# Side-chain swaps in a minibinder against methylmalonyl-CoA epimerase

This site on bacterial methylmalonyl-CoA epimerase mixes nonpolar side chains with histidines and charges of both signs. A binder must cover the greasy patches without leaving nearby polar groups buried and unpaired. Here an 81-residue helical minibinder is varied against it. All structures and binding outcomes below are computed, and none is measured.

Target sequence: MIDFSKFELDHVAIAVESIETSLPFYQALGFSSHHIEDVPSEKVRTCFLSLANNVSVELLEAVGDESPITKFLQKRGPGIHHMCYRVKNIEAVVAQVKKAGIQLINETPRQGAHNCKVVFVHPKSSGGVLIEFSEKMSDS

Starting binder sequence: SQAEIRRLERLIRNVARVYRQVKAYKAELKRQLARQQAQGAPDDDIELTEALIEFAALELKALKKIGKDLKARLAVARANS

The predicted pose of the binder on its target:
Amino acid sequence: MIDFSKFELDHVAIAVESIETSLPFYQALGFSSHHIEDVPSEKVRTCFLSLANNVSVELLEAVGDESPITKFLQKRGPGIHHMCYRVKNIEAVVAQVKKAGIQLINETPRQGAHNCKVVFVHPKSSGGVLIEFSEKMSDS
Amino acid sequence: SQAEIRRLERLIRNVARVYRQVKAYKAELKRQLARQQAQGAPDDDIELTEALIEFAALELKALKKIGKDLKARLAVARANS
């Protein structure tokens, strides 16, 4: 049985109304560095805040009225958009969570960004949060 | 080095392939959303599909940035070879 208590949190993505007004709170807590990425075609600005143990907080800000983050903010307000755990054997994780009765959105891992395989837990099973499991693939 | 150039070229091809896969997946989710809306699906189902579309958009954003960085590294590697 896989010991979920040893999974590493990779990141928490938080939808915010504004990075500019949200960032000072995190800086006051001691986040010493951040960087902002804007890819206009995707209509989201992201601020990455690094924590210990290679964990990050990702602040997501809508760019324009048609951003996918705009819809999230309108329906749910600011808050956690998703959480990601990094795992070492995603196929074994899938098998175990299915055996435990946990509903997955995709039972076959798919490739995601950052050279990884990803699966998602259905929010019905997680209490309403979109949870991602991610396994980094080798570069070879 | 030529080995680094070949590695960077391979990584760029892989990023482009994943980008196309995620883009196609996002398009499929958008079609799913349209069907759900036309059929009056429960709000929870619609919201889940919207969240998956949002996540795919973030993945495409990350893949574009990664691809840009790799291309810059390749240009440097070629200039130094």
């Amino acid at each position: 049985m896989i010991d979920f208590s040893k999974f590493e949190l990779d990141h928490v993505a938080i939808a915010v109304e504004s990075i500019e007004t949200s960032l000072p709170f995190y800086q006051a807590l001691g986040f010493s560095s951040h960087h902002i990425e804007d890819v206009p075609s995707e209509k989201v600005r992201t601020c990455f805040l690094s924590l210990a143990n290679n964990v990050s907080v990702e602040l997501l800000e809508a760019v324009g009225d048609e951003s996918p983050i705009t819809k999230f903010l309108q329906k749910r307000g600011p808050g956690i958009h998703h959480m990601c755990y990094r795992v070492k054997n995603i196929e074994a994780v899938v098998a175990q969570v299915k055996k435990a009765g946990i509903q997955l959105i995709n039972e076959t891992p798919r490739q995601g960004a950052h050279n990884c395989k990803v699966v998602f837990v259905h929010p019905k099973s997680s209490g309403g949060v979109l949870i991602e499991f991610s396994e980094k693939m080798s570069d070879s | 080095s030529q080995a680094e150039i070949r590695r960077l070229e391979r990584l760029i091809r892989n990023v482009a392939r994943v980008y196309r896969q995620v883009k196609a997946y996002k398009a499929e989710l958008k079609r799913q959303l349209a069907r759900q809306q036309a059929q009056g699906a429960p709000d929870d189902d619609i919201e889940l599909t919207e969240a998956l579309i949002e996540f795919a958009a973030l993945e495409l954003k990350a893949l574009k940035k990664i691809g840009k960085d790799l291309k810059a590294r390749l240009a440097v590697a070629r200039a130094n070879s």

Each design is made from, and compared with, the working design, meaning the best so far.

## The middle of helix 2

The first design swaps F to I at position 55 and comes out ahead in the prediction, becoming the working design. Isoleucine keeps the contacts with target H82 and F120 but no longer touches E132. Binder L48 and L52 gain contacts with target L130 and F120, respectively, while some polar contacts elsewhere disappear. Closer nonpolar packing may account for the gain.

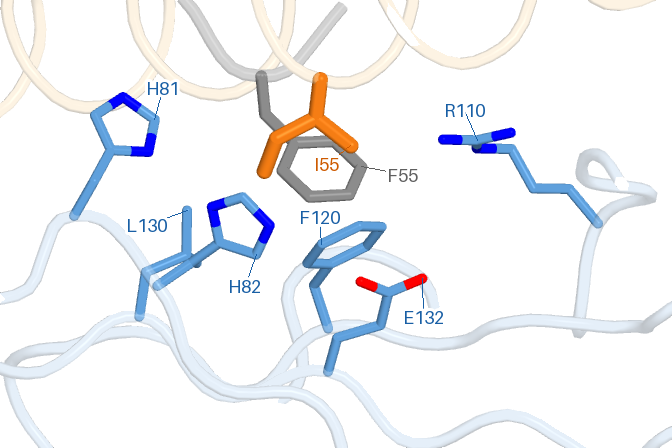
F to I at position 55, with the old side chain gray, the new one orange, and target residues including H82, F120 and E132 blue. Dashes in these pictures mark polar contacts in a single prediction; the text goes by what most predictions agree on, which may be fewer bonds.

Swapping E to S at position 59 is predicted to diminish binding sharply. The glutamate forms a salt bridge with target R110 and touches A113, whereas the serine variant has no reliable placement. The bridge probably outweighs any repulsion from nearby target E132.

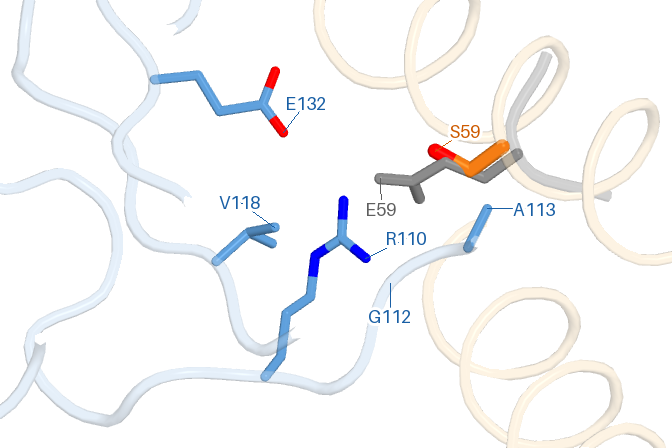
E to S at position 59, overlaid on the earlier pose beside target R110, A113 and E132.

Two swaps together, V to H at position 18 in helix 1 and I to L at position 55, come out far behind in the prediction. Valine had rested against target Q111, and isoleucine against H82 and F120. No dependable complex is obtained, and the loss cannot be assigned to either swap alone.

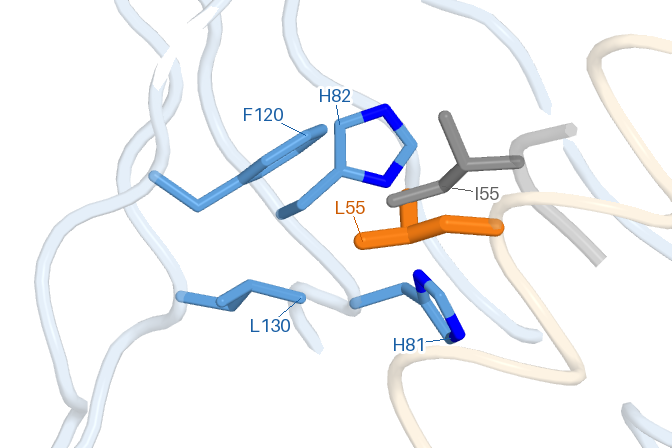
I to L at position 55, near target H81, H82, F120 and L130.

## The flanks of helix 2 and neighboring helix 1

A swap of L to R at position 63 is expected to hurt greatly. Leucine lies against target A113, and with arginine the binder's placement becomes uncertain. A long, charged side chain probably suits this small nonpolar contact poorly.

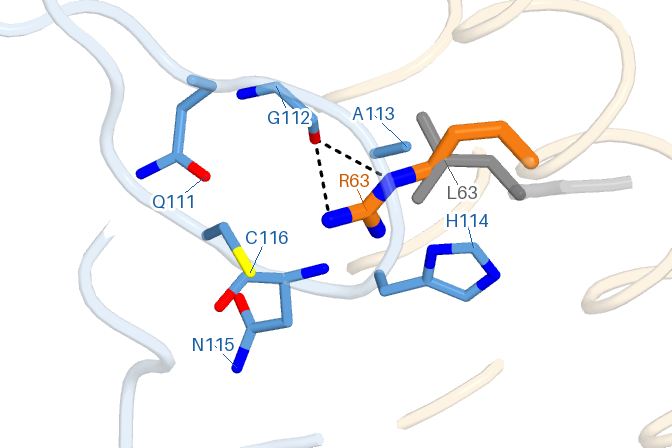
L to R at position 63, beside target G112, A113 and H114.

Combining Y to A at position 25 with E to D at position 50 is predicted to diminish binding. Alanine hardly reaches target R110, on which the tyrosine had leaned, and aspartate only grazes target K71, the glutamate's salt-bridge partner. Binder R7 also loses its bridge to target D139. Either shortened side chain could be responsible.

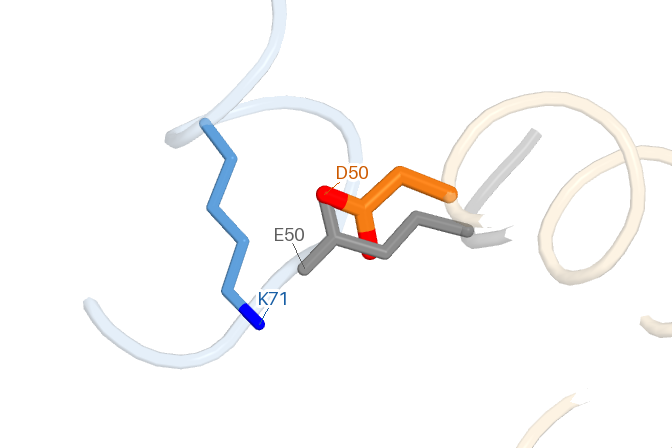
E to D at position 50, with target K71.

The design with E to K at position 47 falls far behind in the prediction. Glutamate touches target K75 and pairs with R76, while the lysine variant cannot be placed with confidence. Repulsion from this positively charged target helix is a likely cause.

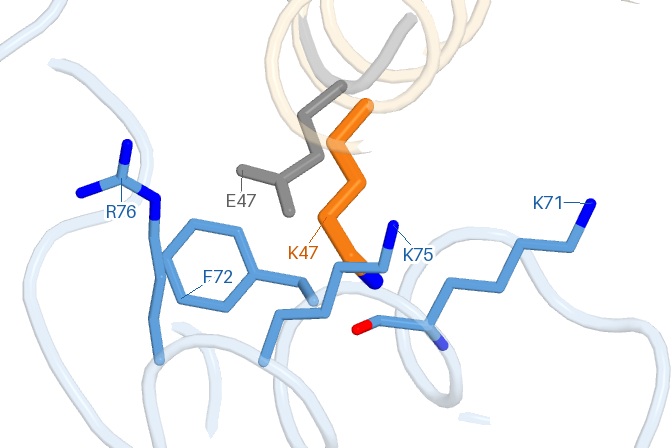
E to K at position 47, superimposed on the earlier pose near target K71, F72, K75 and R76.

In helix 1, L to H at position 11 leaves predicted binding about the same and is not kept. Leucine's contact with target D139 disappears, as does the bridge from binder R7 to that residue, suggesting that neither contributes much.

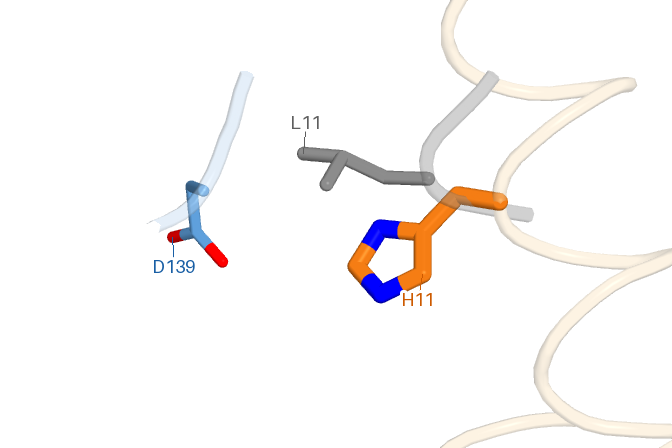
L to H at position 11, with target D139.

## The strand surface around target R110 and F120

Changing L to W at position 52 is expected to hurt severely. Leucine fits against target I105 and F120, but tryptophan yields no trustworthy arrangement. Its large ring system may simply lack room.

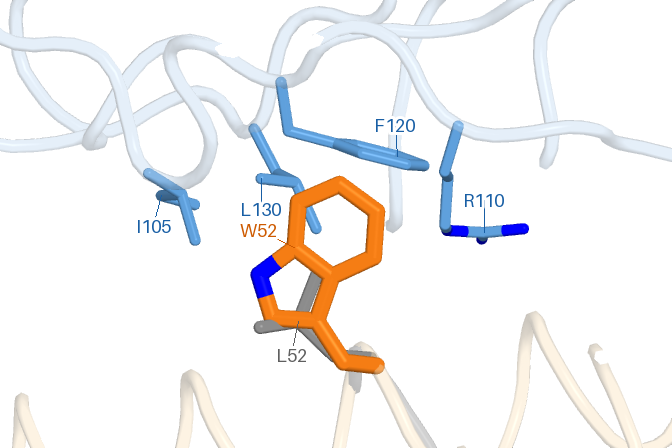
L to W at position 52, overlaid on the earlier pose among target I105, R110, F120 and L130.

With Y to Q at position 25, the design comes out behind in the prediction. Both residues touch target R110, so a lost contact is not the explanation. An aromatic ring may serve the arginine's flat, charged group better, a reading consistent with the earlier alanine design.

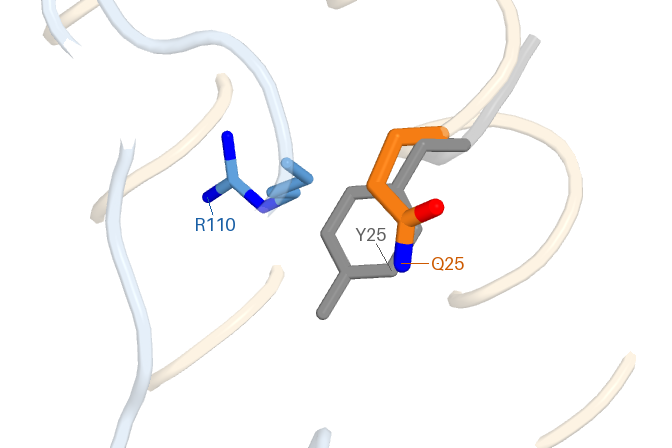
Y to Q at position 25, beside target R110.

The swap of I to R at position 55 comes out roughly level in the prediction, so isoleucine stays. Arginine still touches target H82 and F120, and adds a hydrogen bond to H82 and a salt bridge with E132. Other contacts shift both ways: binder E50 gains a bridge to target K75, for example, while binder E47 loses its bridge to target R76. Such losses, and the cost of burying a charge, may cancel the gains.

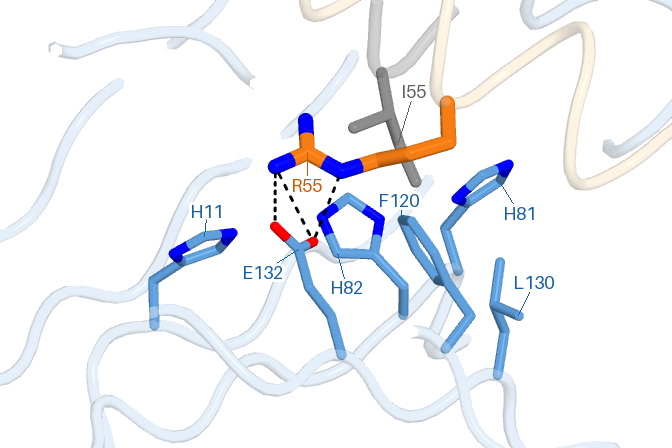
I to R at position 55, among target residues including H82, F120 and E132.

## The target loop at H114

Replacing I with E at position 66 is predicted to boost binding, and the swap joins binder I55 in the working design. Isoleucine only rests against target H114, whereas glutamate also forms hydrogen bonds to its side chain and backbone. These bonds plausibly anchor this part of helix 2. Binder V18 also gains a contact with target G112.

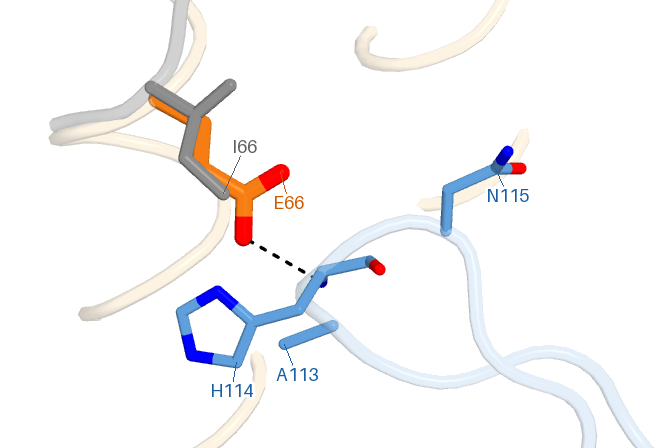
I to E at position 66, beside target A113, H114 and N115.

A to H at position 62 makes little difference to predicted binding and is not carried forward. Histidine settles against target A113 and H114, which alanine scarcely reaches, so added contact alone does not appear to be enough.

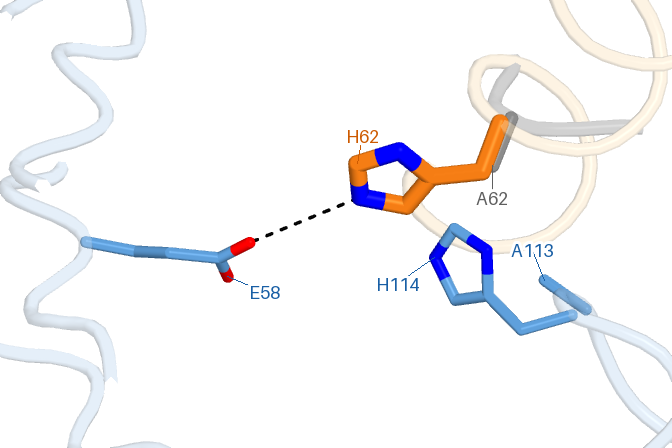
A to H at position 62, near target E58, A113 and H114.

## The target helix at F72 and the wider interface

Together, E to I at position 47 and A to Q at position 51 are expected to help, and both enter the working design. Isoleucine gives up the salt bridge to target R76 but lies along K71, F72, K75 and R76, whose ring and long carbon chains offer nonpolar surface. Where alanine only brushed target H81 and L130, glutamine packs against both and F72, and hydrogen-bonds to the H81 backbone. Target K71 gains a contact with binder I46 and loses its bridge to binder E50. The two swaps' contributions cannot be separated.

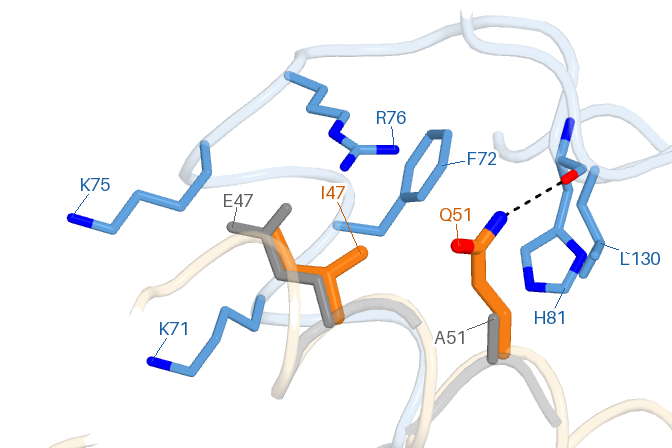
E to I at position 47 and A to Q at position 51, with target K71, F72, K75, R76, H81 and L130.

Predicted binding is essentially unchanged by R to L at position 17 in helix 1, so arginine remains. It only skims target Q111, and leucine makes no lasting contact, as befits a peripheral position.

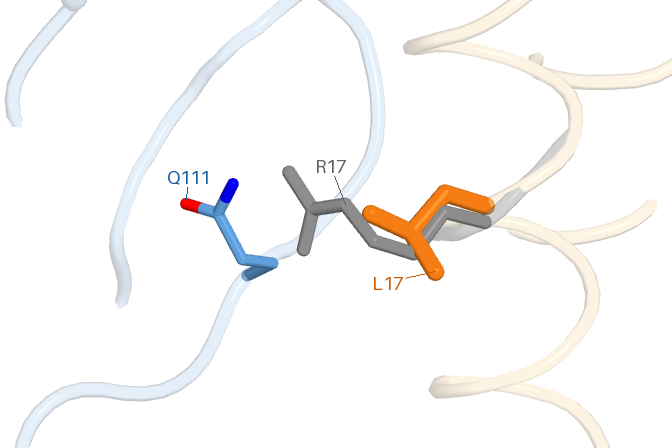
R to L at position 17, with target Q111.

Pairing E to I at position 50 with I to Q at position 55 puts the design behind in the prediction. Position 50 keeps target P68 and adds K71 and F72, while position 55 keeps target H82 and F120 and adds a hydrogen bond to R110. However, binder I46 and I47 lose target K71, and binder E54 loses target P68. The new isoleucine may displace its neighbors, or glutamine may be costly to bury.

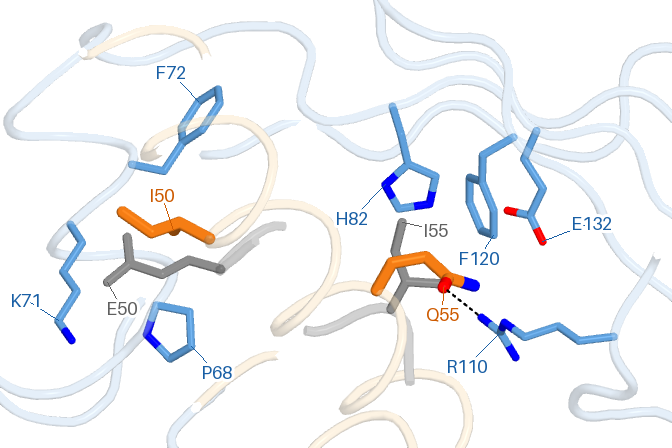
E to I at position 50 and I to Q at position 55, near target P68, K71, F72, H82, R110 and F120.

A design with E to D at position 50 and L to M at position 63 roughly ties in the prediction and is not adopted. The respective contacts with target P68 and A113 persist, probably because each swap preserves the side chain's chemical character.

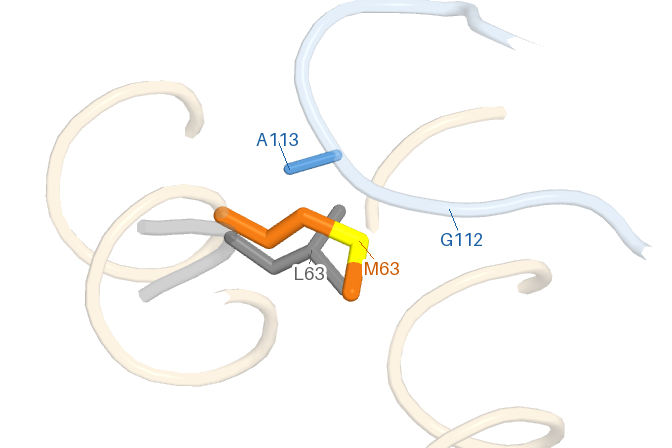
L to M at position 63, beside target G112 and A113.

## The interface as a whole

The best design carries I47, Q51, I55 and E66. It comes out far ahead of the start in the prediction, with a confidently modelled interface.

Final binder sequence: SQAEIRRLERLIRNVARVYRQVKAYKAELKRQLARQQAQGAPDDDIILTEQLIEIAALELKALKKEGKDLKARLAVARANS

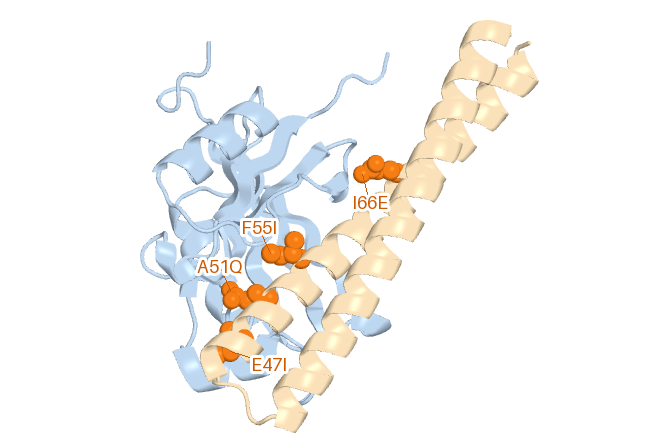
The final complex, with the target pale blue, the binder pale orange, and side chains that differ from the start as orange spheres.

The predictions favor an interface carried by helix 2, with moderately sized nonpolar side chains: leucine at position 52 against target I105 and F120, isoleucine at 55 against target H82 and F120, and leucine or methionine at 63 against target A113. Arginine is tolerated at 55, where it can pair with target E132. Isoleucine at 47 and glutamine at 51 are favored as a pair near target F72 and H81.

The predictions also favor glutamate at position 59 facing target R110, tyrosine at 25 against the same arginine, and glutamate at 66 bonding to target H114. Positions 11, 17 and 62 appear indifferent to the swaps tried. Choices predicted to hurt, and so best avoided, are lysine at 47, arginine at 63, bulky aromatics at 52 or 55, and removal of the acid at 59 or the ring at 25.